Side-chain replacements in a minibinder against a PX domain-containing protein

The target was a PX domain-containing protein from Polyneoptera, and the sequence used may represent just one of its domains. Its binding site was rich in arginine and lysine, with tyrosine, histidine, leucine and proline offering surfaces for packing.

Target sequence: MTQIYIPRYRLADEPPGKPHYVYVVEVLEGGKHHRIERRYSAFHCLHRELRKCYSTPLFPPKRVRSCQPKVLERRRQSLEQYLQAMLRFGPSRAQVLAFLGVKKLKGSLE

Starting binder, 82 residues: SRVIEMFKRLVEEDYQELKAAVDAGMPQDDLEDLEVDIVGDIYASFELFMRRNPGVKNPEQIAVDFEALMKKARERFEKLIN

Computed backbone of the complex, before any changes:
């Protein structure tokens, strides 16, 4: 059973790209941990695909009149809730797992 | 200040990037995602600059001036894509 949480966002400043914010996603799969980092627009890309097929929870809005720290924190909370809901929803689970970078071991383990 | 002038130039460069995307016919949802990313990236660059330059004079005033800059920038970007 895969579980996720988004404990924080962080400033990503690794060359060669511009500084930007990412959301840290902790993924728990079969007793293993891994971590991915995604910017808001990557989550929005997932949302655009899922809403073609399913009714989704509210996705955090692109435009808000709040200060940047409040925007980032509100998005963290909403993205966490959104992702957890769509992971629990059976029909979307495979798409969410792909977004999380979860690669299942195939029958070729041997 | 020199700091704010540096970020004014960054805003102008990013305005031109957004304008080029509009002129190229980028779909509205993609323009809105680009605008959100642009705004977030300017804020990230500002935070990184201030972390790396703890000795700047009047950092609180710089932050106030940066927010004023960003209020105007967001209005310009939104008008450009809408």
């Amino acid at each position: 059973m895969t579980q996720i949480y988004i404990p924080r966002y962080r400033l990503a400043d690794e060359p060669p790209g511009k500084p930007h914010y990412v959301y840290v996603v902790e993924v728990l799969e079969g007793g293993k941990h891994h971590r991915i980092e995604r910017r808001y627009s990557a989550f929005h890309c997932l949302h655009r695909e899922l809403r073609k097929c399913y009714s989704t929870p509210l996705f955090p809005p692109k435009r808000v009149r709040s200060c940047q720290p409040k925007v980032l924190e509100r998005r963290r909370q909403s993205l966490e809730q959104y992702l957890q809901a769509m992971l629990r929803f059976g029909p979307s689970r495979a798409q969410v797992l792909a977004f999380l970078g979860v690669k299942k071991l195939k029958g070729s383990l041997e | 200040s020199r700091v704010i002038e540096m970020f004014k130039r960054l805003v102008e460069e990013d305005y031109q990037e957004l304008k080029a995307a509009v002129d190229a016919g980028m779909p509205q949802d993609d323009l809105e995602d680009l605008e959100v990313d642009i705004v977030g990236d300017i804020y990230a660059s500002f935070e990184l600059f201030m972390r790396r330059n703890p000795g700047v004079k009047n950092p609180e005033q710089i932050a106030v001036d940066f927010e004023a800059l960003m209020k105007k920038a967001r209005e310009r970007f939104e008008k450009l894509i809408n």

The binder met this site mainly through helix 2. All structures and effects on binding were computed, and none was tested by experiment. Each design was made from, and compared with, the best one so far, called the template.

Design 1. With valine 36 changed to tyrosine and aspartate 41 to threonine, both in helix 2, the binder was predicted to bind about as before. Tyr36 lay against target Tyr40 and Lys62, as valine had. Position 41 exchanged a salt bridge to target Arg39 for contact with target Lys18 and a hydrogen bond to the target backbone at Pro19. Gains and losses may have cancelled, and the template stayed.

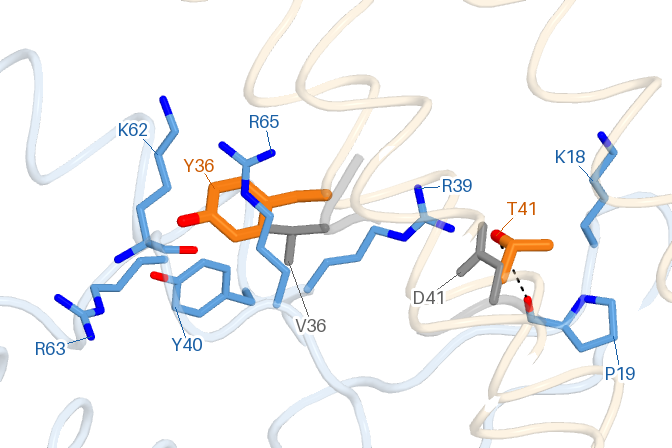
Valine 36 to tyrosine and aspartate 41 to threonine, with old side chains gray, new ones orange and target residues, including Lys18, Arg39, Tyr40 and Lys62, blue. Throughout, dashed lines are the polar contacts of just the one model drawn; only those that persist from model to model count as bonds in the text.

Design 2. The prediction for aspartate 14 to tryptophan, aspartate 33 to glutamine and valine 36 to glutamine was a large loss of binding. Asp14 in helix 1 had paired with target Lys18, and Asp33 in helix 2 with target Arg48 and Lys62. The variant could not be placed reliably, so its contacts were unknown and no single replacement could be blamed.

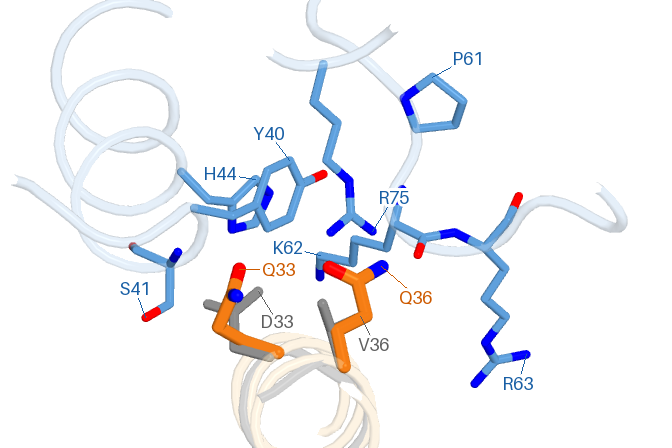
Aspartate 33 and valine 36, each to glutamine, overlaid on the template's pose near target Tyr40, His44 and Lys62.

Design 3. Relative to the template, aspartate 37 to glutamate and tyrosine 43 to alanine made a far poorer predicted binder. In helix 2, Asp37 had formed a salt bridge with target Arg39 and a hydrogen bond with target Ser41, while Tyr43 had rested on target Gln68. No dependable pose emerged, but either lengthening the acid or removing the ring could have spoiled the fit.

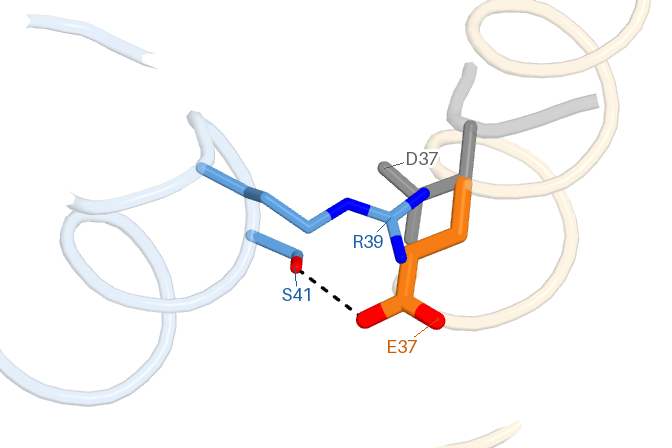
Aspartate 37 to glutamate, beside target Arg39 and Ser41.

Design 4. Modelling of lysine 71 to aspartate indicated improved binding, and this design became the template. Neither side chain at this helix 3 position held a steady contact with the target, so contacts did not explain the gain. Swapping a positive charge for a negative one may have suited the basic site at longer range.

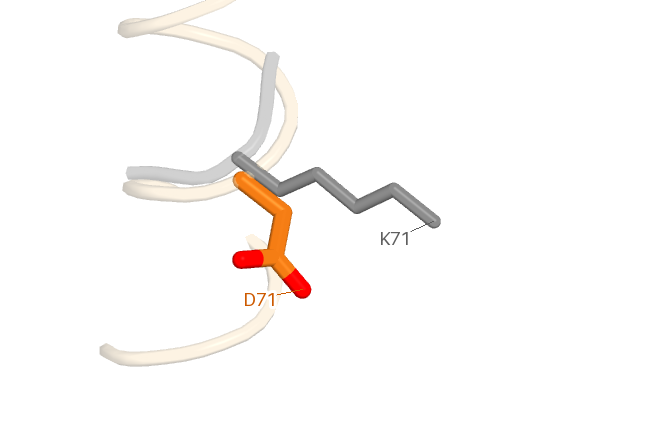
Lysine 71 to aspartate, with no target residue near enough to draw.

Design 5. With tyrosine 43 changed to arginine, the binder was expected to bind much less readily. Both side chains lay against target Gln68, leaving no obvious lost contact to blame. The position may have needed the particular shape and chemistry of tyrosine, which a flexible, positive side chain could not supply.

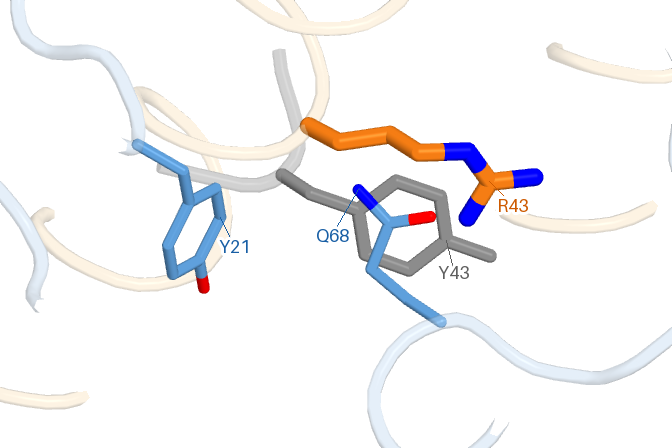
Tyrosine 43 to arginine, near target Tyr21 and Gln68.

Design 6. The computed result for aspartate 37 to tyrosine and arginine 51 to methionine was a large loss. Binder Arg51, in helix 2, had only grazed target Leu11, whereas Asp37 had engaged target Arg39 and Ser41. That made the bulky ring at 37 the likelier cause, although there was no trustworthy pose to inspect.

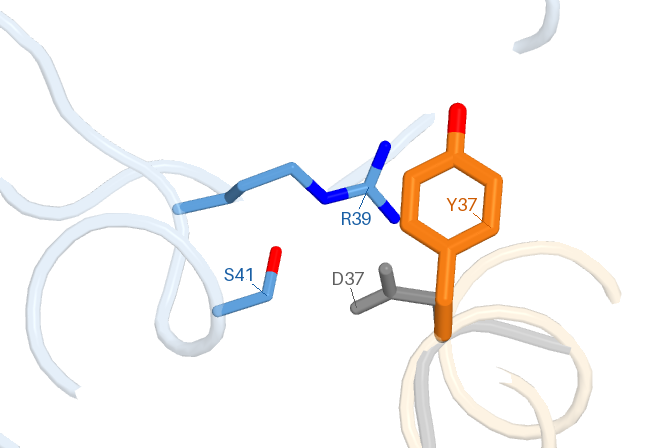
Aspartate 37 to tyrosine, overlaid on the template's pose beside target Arg39 and Ser41.

Design 7. Compared with the template, aspartate 37 to asparagine, arginine 51 to glutamine and glutamate 75 to aspartate made a better predicted binder. Asn37, similar in size to aspartate, gave up the salt bridge but still touched target Arg39 and hydrogen-bonded to target Ser41. Gln51 remained peripheral while removing a positive charge. In helix 3, Asp75 paired with target Arg65 where glutamate had lacked a steady partner, and binder Arg74 settled against the same residue. None could be credited alone, and all three were carried forward.

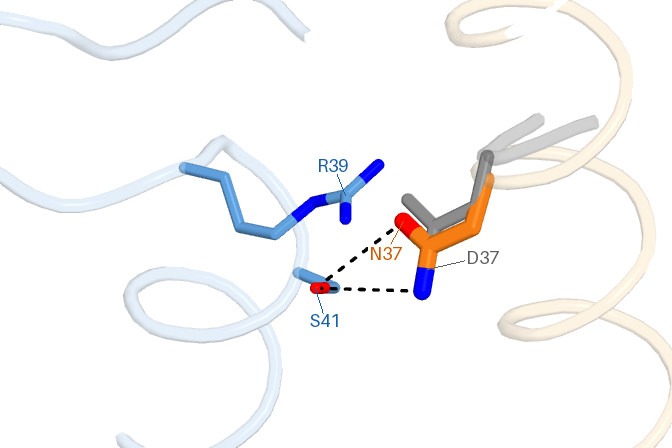
Aspartate 37 to asparagine, beside target Arg39 and Ser41.

Design 8. Modelling of glutamate 35 to aspartate, asparagine 37 to aspartate and tyrosine 43 to phenylalanine indicated impaired binding. Asp35 kept the salt bridge to target Arg63, and Asp37 restored the one to target Arg39. Lacking the hydroxyl, however, Phe43 left target Gln68 and only brushed target Tyr21. Binder Asp29 and Asp30 also lost their bridges to target Arg51 and Arg48. These losses may have outweighed the recovered pair.

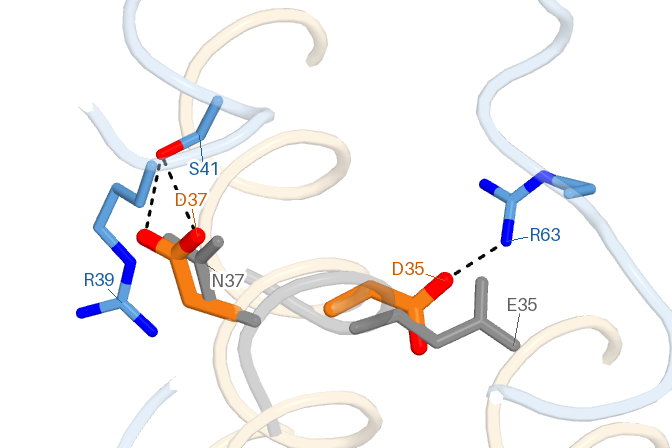
Asparagine 37 and glutamate 35, each to aspartate, with target Arg39, Ser41 and Arg63.

Design 9. With valine 36 changed to tryptophan, the binder was predicted to bind far less readily. Trp36 kept contact with target Tyr40 and Lys62 and reached target His44 too. Elsewhere, binder Asp29 lost its bridge to target Arg51, and binder Asp71 displaced Glu78 as a partner of target Arg65. Since tyrosine had seemed tolerable here, the larger double ring may have exceeded the available room.

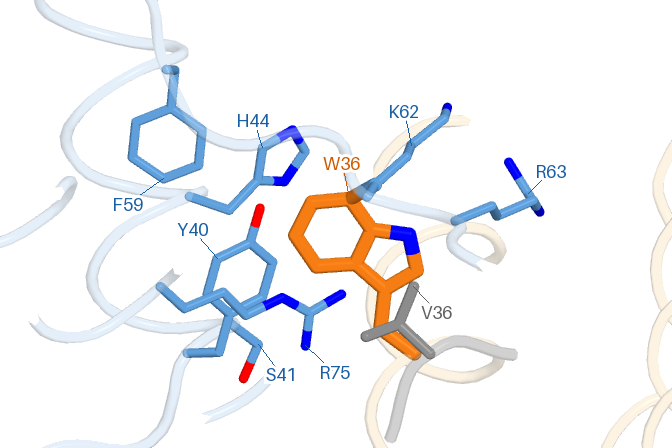
Valine 36 to tryptophan, among target Tyr40, His44, Lys62 and Arg75.

Design 10. The prediction for aspartate 14 to methionine, glutamate 32 to glutamine and tyrosine 43 to leucine was a large loss. The neutral residues at 14 and 32 forfeited salt bridges to target Lys18 and Lys62, and Leu43 lay on target Ser66 and Cys67 instead of Gln68. The whole binder shifted, breaking further polar contacts and bringing its Asp29 near the like charge of target Glu49.

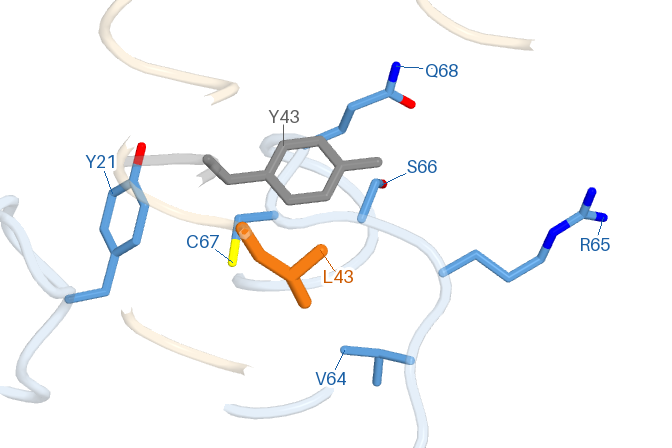
Tyrosine 43 to leucine, near target Ser66, Cys67 and Gln68.

Design 11. Relative to the template, glutamate 47 to aspartate made a poorer predicted binder. In helix 2, Glu47 had lain across target Leu11 and Tyr21 while hydrogen-bonding to that tyrosine. Aspartate, one methylene shorter, kept the bond but lost the packing, and the bridges from binder Asp29 and Asp30 to target Arg51 and Arg48 also went. With charge unchanged, reach probably mattered.

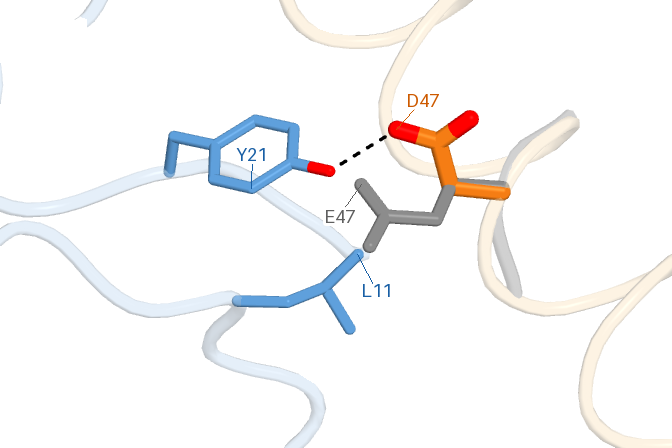
Glutamate 47 to aspartate, beside target Leu11 and Tyr21.

Design 12. Modelling of glutamate 35 to glutamine and asparagine 82 to glutamate indicated severely impaired binding. Glu35 had formed a salt bridge with target Arg63, which the binder's terminal Asn82 had scarcely reached. Neither new residue held a steady contact, and binder Glu32 no longer nestled against target Lys62. The missing charge at 35 was the more plausible cause, though it was not isolated.

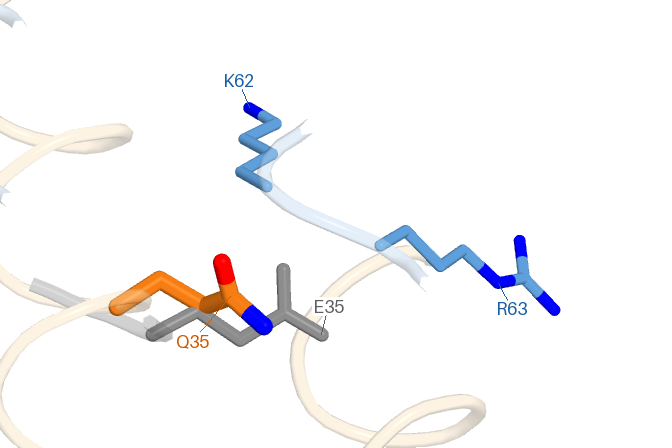
Glutamate 35 to glutamine, near target Lys62 and Arg63.

Design 13. With aspartate 33 changed to leucine and valine 36 to aspartate, the binder was expected to bind more readily. Position 33 gave up a hydrogen bond to target His44 and bridges to target Arg48 and Lys62, with leucine fitting instead against target Tyr40, Ser41, His44 and Lys62. Asp36 stayed on target Tyr40, hydrogen-bonded to the target backbone at Arg63 and paired with target Arg75. The acidic and nonpolar residues had in effect traded places across one helical turn, apparently to a better arrangement. Both entered the template.

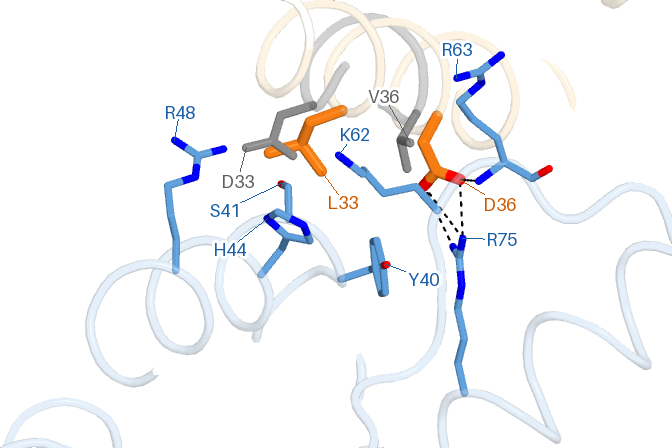
Aspartate 33 to leucine and valine 36 to aspartate, among target Tyr40, His44, Lys62, Arg63 and Arg75.

Design 14. The computed result for glutamate 78 to glutamine was essentially no change, and the template stayed. Both side chains in helix 3 only skimmed target Arg63 and Arg65, while binder Asp71 gained a bridge to the latter. The charge at 78 seemed dispensable in this setting.

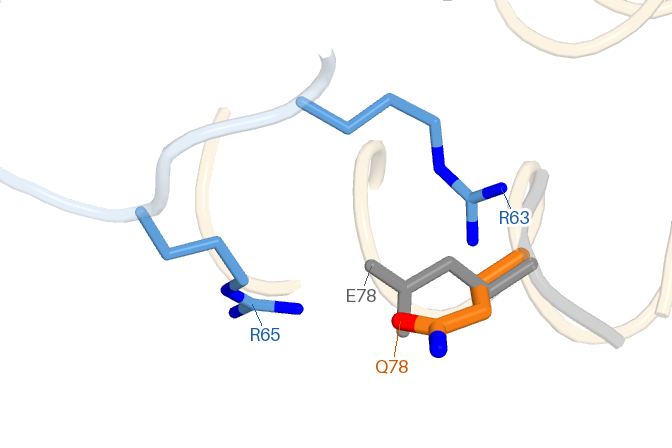
Glutamate 78 to glutamine, near target Arg63 and Arg65.

Design 15. Compared with the template, glutamate 32 to tyrosine and glutamate 35 to methionine made a much poorer predicted binder. Glu32 had bridged to target Lys62 and Arg63, and Glu35 to that same arginine. Tyr32 retained only packing against the lysine, and Met35 found no lasting partner, suggesting that this basic loop needed acids opposite it.

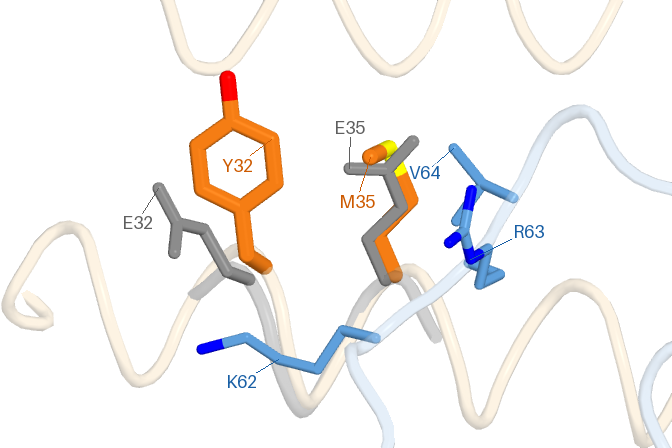
Glutamate 32 to tyrosine and glutamate 35 to methionine, with target Lys62, Arg63 and Val64.

Design 16. Modelling of aspartate 29 to glutamate, glycine 40 to aspartate and aspartate 75 to glutamate indicated weaker binding. In helix 2, Glu29 still paired with target Arg51 and gained a hydrogen bond to target His44, but lost bridges to target Arg48 and Lys62. Asp40 bonded to target Arg63, Arg75 and Gln68, where glycine had made little contact. Meanwhile binder Glu32 parted from target Arg63, and Glu75 lacked the bridge to target Arg65. The new pairs may have come at the expense of existing ones.

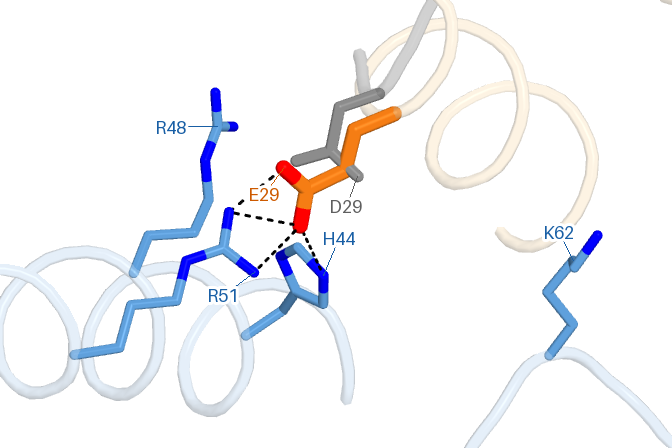
Aspartate 29 to glutamate, among target His44, Arg48, Arg51 and Lys62.

Design 17. With asparagine 37 changed to glutamine and leucine 48 to arginine, the binder was predicted to bind much as before. Gln37 preserved the hydrogen bond to target Ser41 and added contact with target Arg39. In helix 2, binder Arg48 touched target Asp13 and Pro19 as leucine had, but missed target Leu11, and binder Glu47 lost its packing against target Tyr21. Neither replacement was kept.

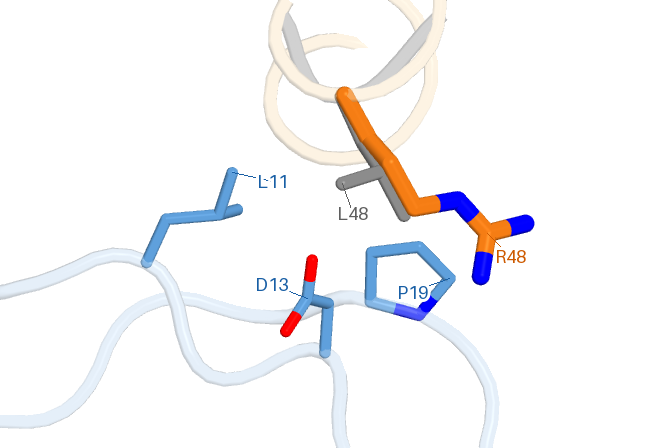
Leucine 48 to arginine, near target Leu11, Asp13 and Pro19.

The best overall was design 13, predicted to bind far better than the start and modelled with a confident interface. It carried Leu33, Asp36, Asn37, Gln51, Asp71 and Asp75.

Final binder: SRVIEMFKRLVEEDYQELKAAVDAGMPQDDLELLEDNIVGDIYASFELFMQRNPGVKNPEQIAVDFEALMDKARDRFEKLIN

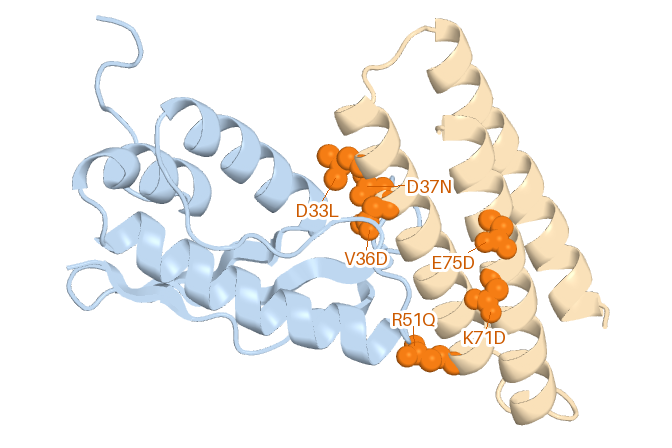
The final complex, with the target pale blue, the binder pale orange and side chains that differ from the start as orange spheres.

The predictions favored a binder whose helix 2 set acids opposite the target's basic residues: Asp29 and Asp30 toward target Arg48, Glu32 and Glu35 toward the target's Lys62 and Arg63 loop, and Asp36 toward target Arg75, accompanied by nonpolar Leu33 against target Tyr40 and His44. Further along, they favored an amide at 37 that could hydrogen-bond to target Ser41, tyrosine at 43, and the full length of glutamate at 47. In helix 3 they favored aspartate over lysine at 71 and, as part of a combined change, aspartate at 75 facing target Arg65. They argued against neutralizing positions 32 and 35, putting tryptophan at 36, replacing Tyr43, or adding salt bridges at the cost of established ones.